User: The target is an Smr domain-containing protein from Betaproteobacteria: MNPSPMSWDIGADIEDEQSFLRGGVNPDLLRKLRRGQWTIQAELDLHHHTQDEAHEALSEFVRTARVADWRCVRIVHGKGLSSHMKIPVLRGKVRRWLQQKEEVLAYCEPRPNGGGSGAVLVLLRGAK
The starting binder is a nanobody, numbered sequentially along its chain: EVQLVESGGGLVQAGGSLRLSCVASGITDDLDIMAWYRQPPGNERDWVATITKSLTFYADSVKGRFTVSRDNAKNTLYLQMNSLEPEDTATYYCWDALRKIWGQGTLVTVSS

Predicted complex (target, then binder):
């Protein structure tokens, strides 16, 4: 699936690294996620985690979310100032790890009042 | 044959505390992902808390009041419930996520 099919503006044709939609998934789900259509059912806070700890915690969190049948969750990776040298690394790694999980249908950056660039909203296969 | 048996429910006044237990029998492996759910009278079963090998997660409505824990030597899952409110009245169920097994439930009634 082509992630950026609809732009006629060269500046708008930049691939959106902050959003993801799995191939074959209804694009309306990403739009609804951005609008806050789902209640956030759980949050994982990765502050103060090493990269290895964050990866393990994320894997356990996604597996737990599947078991709990959660549809929408939030992951905080760059909130706070204590991790200033690690924020860019976790932000990108979290997004890459999420793309590798079949449970993840989409993700996007939350609105500023929901964590902005320090967090990611994730839509999962859960029916709840 | 694996079975989950909850206990520790009862009648308690608002502001009080209870500790629920869930004993898993017939287990040859360690417990893994375990959870507590509750079903208020006339309502659907709601998620309360989950514990994995290394992490715990809580529903917003119980954060700061409830603590899930486990004793692997006894194959027992616990839910410590503090600062109970009438809205916490429900039948509480233990759930083994990997085996897809529910317990029979234990009733908690919180009076005002």
């Amino acid at each position: 699936m082509n992630p950026s099919p609809m732009s006629w503006d060269i500046g708008a044709d930049i691939e959106d690294e902050q959003s993801f939609l799995r191939g074959g998934v209804n694009p309306d789900l990403l739009r609804k996620l951005r609008r806050g259509q789902w209640t956030i059912q759980a949050e994982l806070d990765l502050h103060h985690h090493t990269q290895d700890e964050a990866h393990e915690a994320l894997s356990e969190f996604v597996r737990t979310a599947r078991v709990a049948d959660w549809r929408c969750v939030r992951i905080v990776h760059g909130k706070g100032l204590s991790s200033h040298m690690k924020i860019p690394v976790l932000r990108g790694k979290v997004r890459r790890w999420l793309q590798q999980k079949e449970e993840v249908l989409a993700y996007c950056e939350p609105r500023p009042n929901g964590g902005g660039s320090g967090a990611v909203l994730v839509l999962l296969r859960g029916a709840k | 044959e694996v079975q989950l048996v909850e206990s520790g429910g009862g009648l308690v006044q608002a502001g009080g505390s209870l500790r629920l237990s869930c004993v898993a029998s017939g287990i040859t492996d360690d417990l893994d992902i375990m959870a507590w759910y509750r079903q208020p009278p006339g309502n659907e079963r709601d998620w309360v808390a989950t514990i994995t090998k290394s992490l715990t997660f809580y529903a917003d409505s119980v954060k700061g009041r409830f603590t899930v824990s486990r004793d692997n030597a006894k194959n027992t899952l616990y839910l410590q419930m503090n600062s109970l409110e009438p809205e916490d009245t429900a039948t509480y169920y233990c759930w083994d996520a990997l085996r897809k097994i529910w317990g029979q439930g234990t009733l908690v009634t919180v009076s005002s």

Model: The structures and every effect on binding here are computed, not measured.

User: In what direction, if any, would Thr52Arg move binding? The binder's Thr52, in CDR2, has no reliable contacts, since the starting design cannot be placed confidently on the target.

Model: Downward, by prediction. The placement remains uncertain, so contacts cannot explain why.

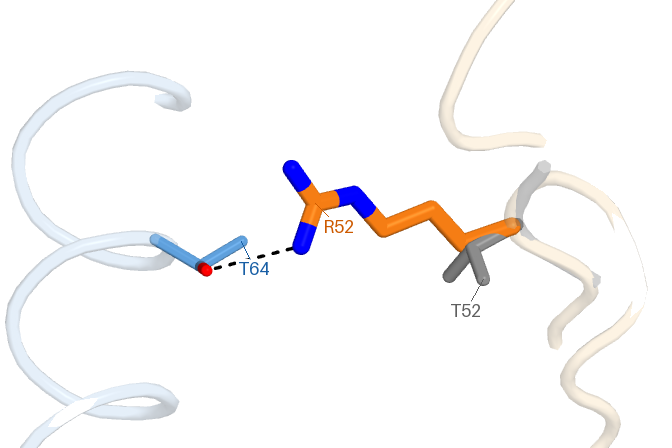
Thr52Arg near target Thr64, with the old binder laid onto the new pose, the old side chain gray, the new one orange and target residues blue. Dashes in these pictures mark polar contacts in a single prediction; the text goes by what most predictions agree on, which may be fewer bonds.

User: Tell me whether Ile33Gln, in CDR1, affects binding. Ile33 has no established partners either.

Model: It seems to: predicted binding weakens. A polar amide replaces a branched hydrocarbon, but no dependable pose shows why that matters.

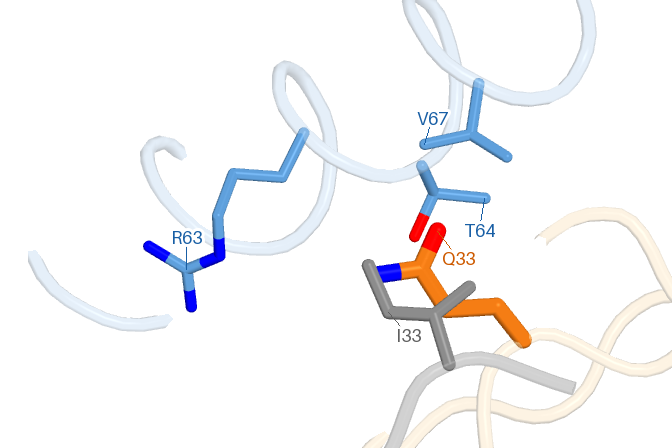
Ile33Gln with target Arg63, Thr64 and Val67.

User: Might Ile33Met, at the same position, be expected to bind more poorly?

Model: Yes, poorer binding is expected. The pose is still unsettled, though hydrophobicity alone appears insufficient to replace isoleucine.

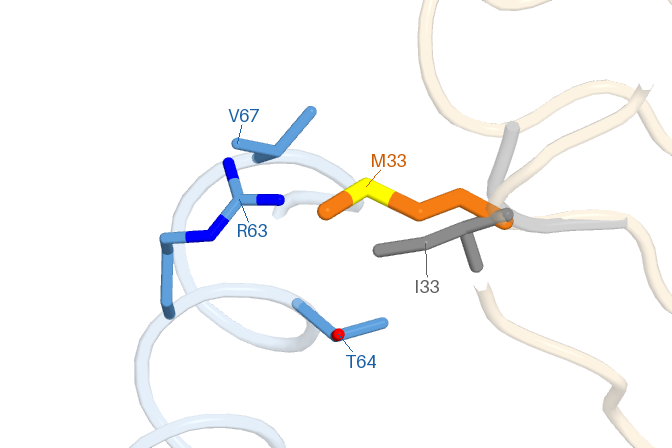
Ile33Met with target Arg63, Thr64 and Val67, the old binder laid onto the new pose.

User: Which way, if any, would the bulkier Ile33Trp move binding?

Model: Downward, as modelled, again without a trustworthy placement to explain it. The starting sequence remains the best design so far.

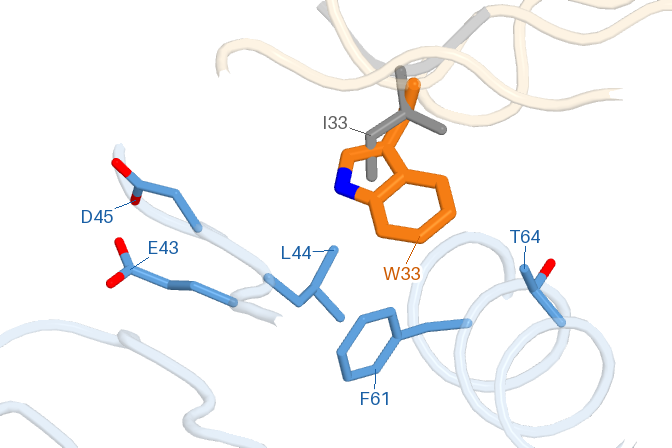
Ile33Trp with target Glu43, Leu44, Asp45, Phe61 and Thr64, the old binder laid onto the new pose.

User: Tell me whether Leu98Met, in CDR3, affects binding. Leu98 has no known contacts.

Model: It seems to: predicted binding improves greatly, and a credible pose emerges. Met98 only grazes the target's Arg63 and Val67, too little to explain the gain. Perhaps its flexible, unbranched chain lets neighboring residues settle against the target. This becomes the best design so far.

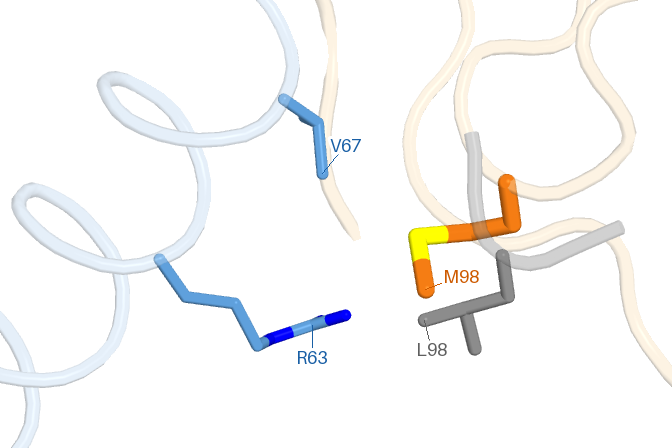
Leu98Met with target Arg63 and Val67.

User: Might Leu55Phe bind more poorly? In that design, Leu55 of CDR2 rests against the target's Leu44, Ala57 and Glu60.

Model: No; predicted binding is similar. Phe55 keeps Ala57 and Glu60 but trades Leu44 for Glu56. Elsewhere, the binder's Trp47 gains Ala42, Thr52 loses Thr64, and Phe57 moves from Thr64 and Trp70 to Leu44 and Glu60. These exchanges may cancel out. Leu55 stays.

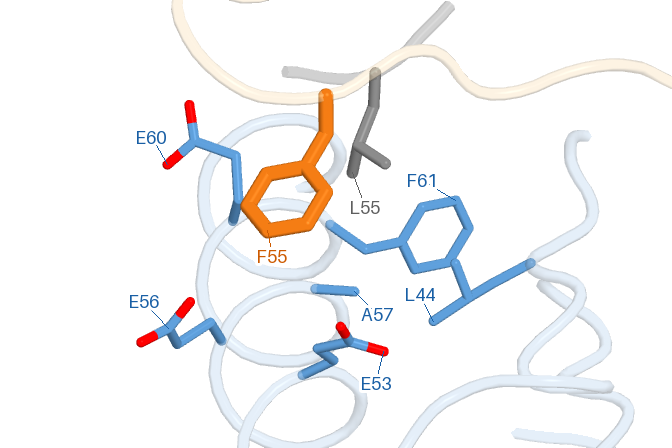
Leu55Phe with target Leu44, Glu53, Glu56, Ala57, Glu60 and Phe61.

User: In what direction would Thr52Ser move binding? The binder's Thr52 now hydrogen-bonds to the target's Glu60 and lies against both it and Thr64.

Model: Upward, by prediction. Ser52 retains the hydrogen bond and packing with Glu60 but leaves Thr64, while the binder's Met98 takes over from Ala97 against Val67. Dropping the methyl group may ease a tight spot while preserving the useful hydroxyl, which would also fit arginine's poor showing. The best design so far now carries Leu98Met/Thr52Ser.

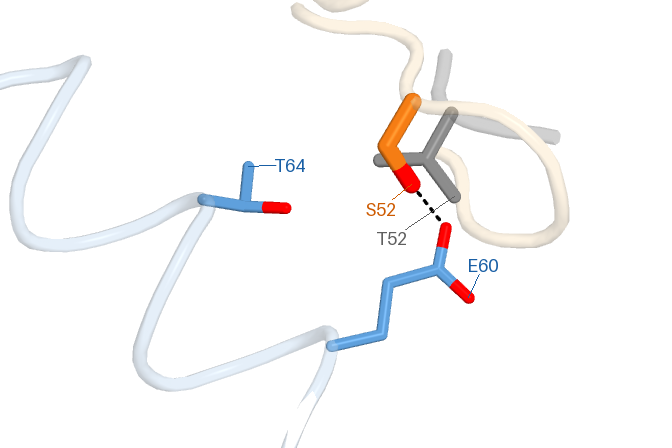
Thr52Ser with target Glu60 and Thr64.

User: Tell me whether Phe57Tyr affects binding. This CDR2 ring sits against the target's Phe61, Thr64 and Trp70.

Model: It seems to: computed binding weakens. Tyr57 has the same partners, but the binder's Leu55 loses Phe61. The added hydroxyl may sit poorly in this largely nonpolar patch and nudge the loop.

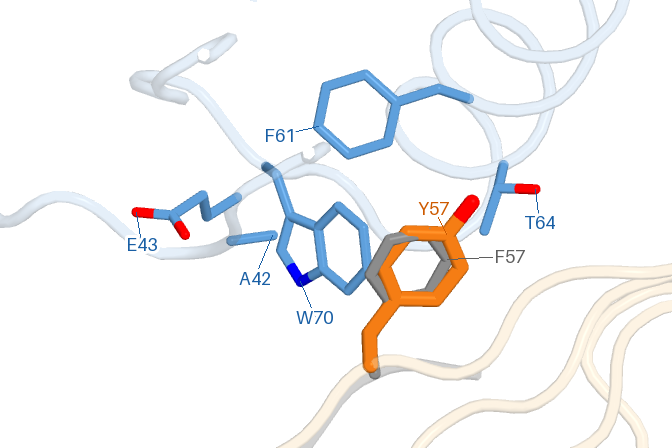
Phe57Tyr with target Ala42, Glu43, Phe61, Thr64 and Trp70.

User: Might Ile33Ser bind more poorly? The binder's Ile33 now lies against Arg63, Thr64 and Val67 on a target helix.

Model: Yes, much poorer binding is expected. Ser33 loses Thr64 and only brushes Arg63 and Val67. The binder's Trp47 gains Gln41 and Ala42, and its Lys63 forms a salt bridge with the target's Glu43, without making up the loss. Since glutamine, methionine and tryptophan also fared worse, isoleucine's compact, branched, nonpolar shape probably matters.

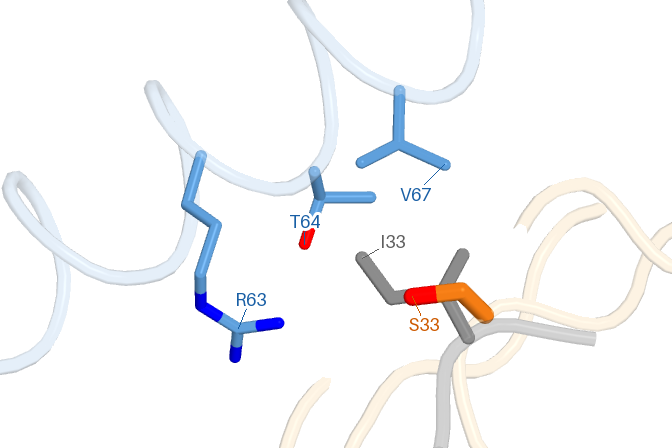
Ile33Ser with target Arg63, Thr64 and Val67.

User: Which way would Phe57Ile move binding, replacing the ring that meets the target's Phe61, Thr64 and Trp70?

Model: Downward, as modelled. Ile57 keeps Phe61 and Trp70 but loses Thr64. The binder's Lys53 also loses its backbone hydrogen bond to Glu60, and Leu55 leaves Leu44, although Trp47, Thr50 and Trp95 pick up Ala42, Thr64 and Ala68 respectively. A flat ring probably fills this patch better and holds CDR2 in position.

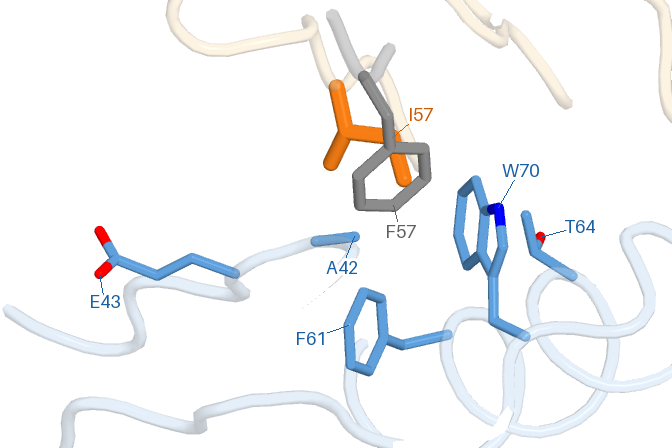
Phe57Ile with target Ala42, Glu43, Phe61, Thr64 and Trp70.

User: Tell me whether Lys53Arg, in CDR2, affects binding. Lys53 hydrogen-bonds to the target's Glu60 through the backbone.

Model: It doesn't appear to, by prediction. Arg53 keeps that bond and comes near the target's like-charged Arg63 at no evident net cost. One long, basic side chain seems to substitute for another. Lys53 stays.

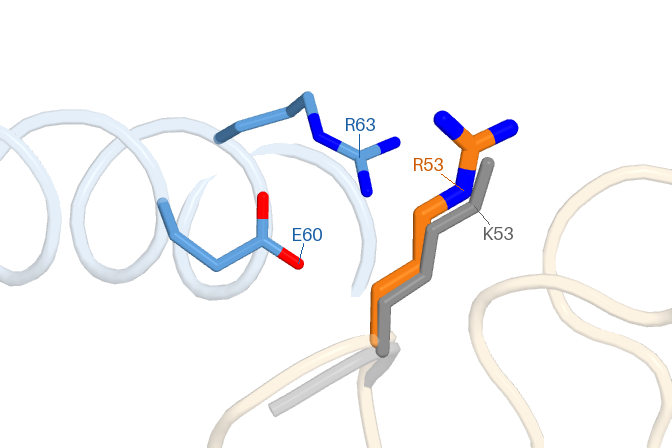
Lys53Arg with target Glu60 and Arg63.

User: Might Ala97Ile bind more poorly? Ala97, in CDR3, just grazes the target's Val67.

Model: No; similar binding is expected. Ile97 does pack against Val67, but may add little because the binder's Ile33 and Met98 already cover it. Ala97 stays.

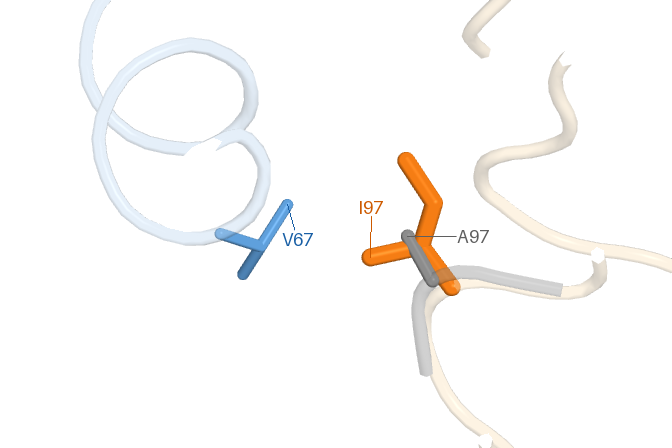
Ala97Ile with target Val67.

User: In what direction would Met98Gln move binding? The binder's Met98 rests on the target's Val67.

Model: Downward, by prediction. Gln98 loses Val67 and only skims Arg63. Glutamine is about as long as methionine, but its amide is a poor partner for valine. With leucine also inferior, the position seems to need both flexibility and nonpolar character.

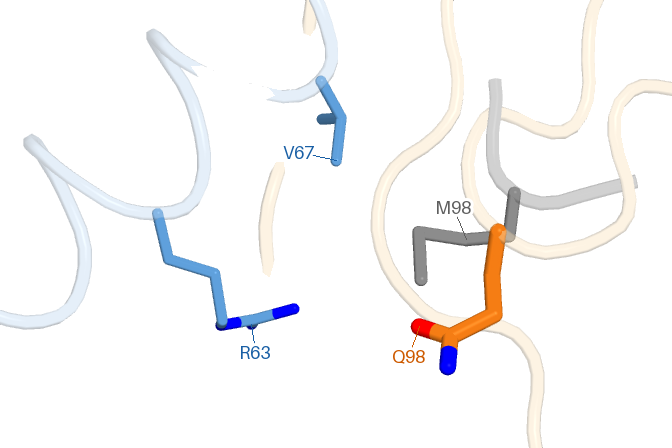
Met98Gln with target Arg63 and Val67.

User: Tell me whether Ser54Tyr affects binding. Ser54, in CDR2, makes only glancing contact with the target's Glu60.

Model: It seems to: predicted binding weakens sharply, even though Tyr54 packs against Glu56 and Glu60. The ring may crowd these acidic groups and screen them from water, or strain the loop's turn.

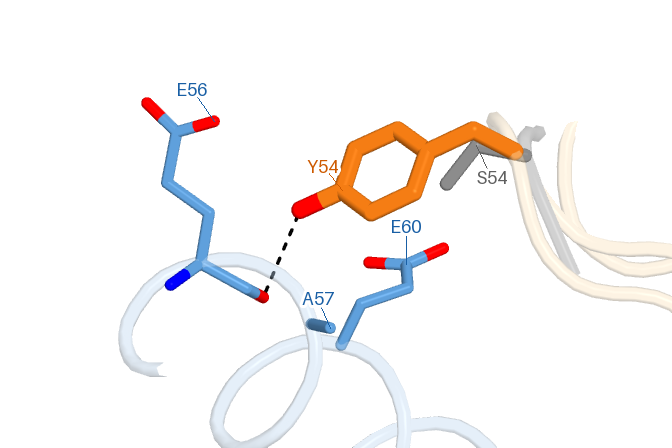
Ser54Tyr with target Glu56, Ala57 and Glu60.

User: Might Lys53Phe bind more poorly? Lys53's contact is still the backbone hydrogen bond to the target's Glu60.

Model: Yes, far poorer binding is expected. That bond survives and the binder's Leu55 adds another backbone hydrogen bond to Glu60, so the contacts do not explain the drop. Since arginine is tolerated, a positive, water-compatible side chain may suit this acidic neighborhood better than a hydrophobic ring.

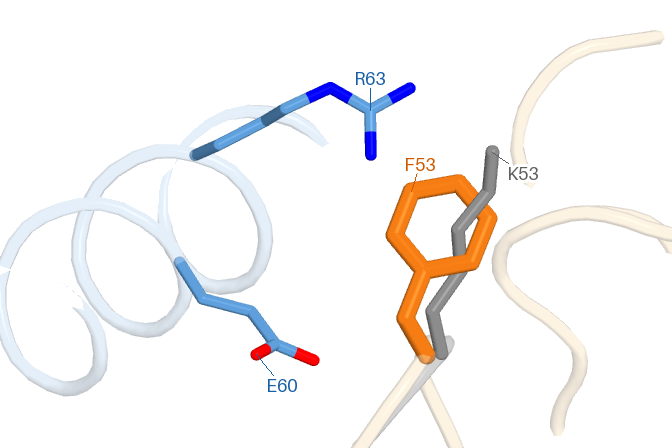
Lys53Phe with target Glu60 and Arg63.

User: Which way would Phe57Arg move binding? Phe57 still meets the target's Phe61, Thr64 and Trp70.

Model: Steeply downward, by prediction, and the binder can no longer be placed reliably. Putting a charge in this largely nonpolar patch probably removes an anchor of the interface.

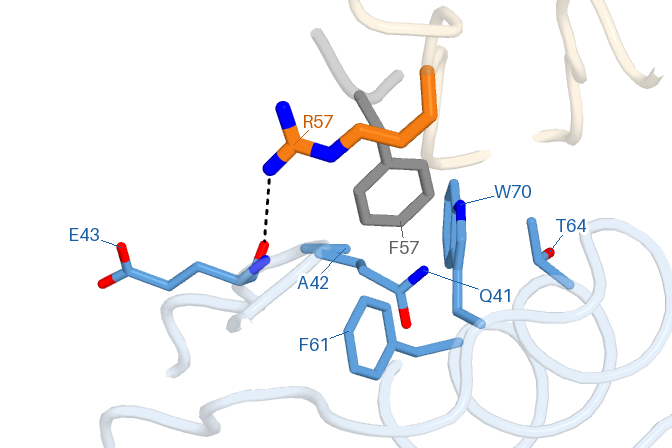
Phe57Arg with target Gln41, Ala42, Glu43, Phe61, Thr64 and Trp70.

User: Which design is best overall?

Model: Thr52Ser/Leu98Met, which is predicted to bind far better than the start, with a moderately confident interface.

Its sequence is: EVQLVESGGGLVQAGGSLRLSCVASGITDDLDIMAWYRQPPGNERDWVATISKSLTFYADSVKGRFTVSRDNAKNTLYLQMNSLEPEDTATYYCWDAMRKIWGQGTLVTVSS

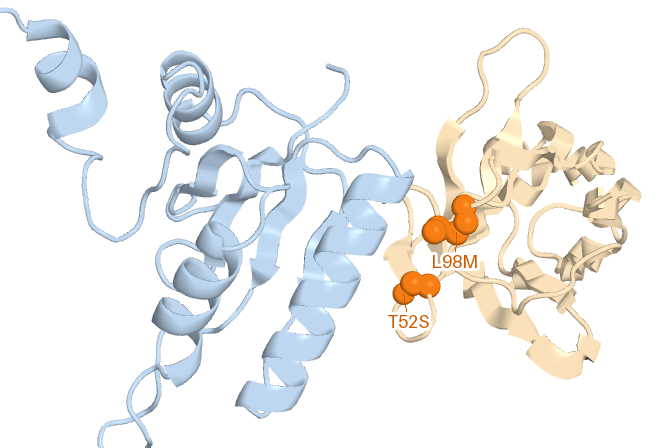
The whole final complex, with the target pale blue, the binder pale orange and the side chains that differ from the start as orange spheres.

User: What does this target want from a binder?

Model: The predictions favor covering the helical face formed by the target's Glu60, Phe61, Arg63, Thr64 and Val67, along with Leu44 on a strand and Trp70 in a loop.

On the binder, they favor a plain aromatic ring at 57 against Phe61, Thr64 and Trp70, a branched isoleucine at 33 against Arg63, Thr64 and Val67, and a flexible, nonpolar methionine at 98 on Val67. Leu55 packs against Leu44, Glu60 and Phe61, and phenylalanine does about as well there. Around Glu60, they favor a small hydroxyl at 52, a small residue at 54, and lysine or arginine at 53, which bonds through the backbone. The binder's Asp32 forms a salt bridge with Arg63, and its Trp47 and Thr50 lie against Trp70, though no substitution tests these.

The predictions disfavor polar replacements at 33, 57 and 98, reshaping the side chain at 33 or 57, arginine at 52, and aromatic rings at 53 or 54. Extra contact alone, as at 97 and 54, does not improve predicted binding.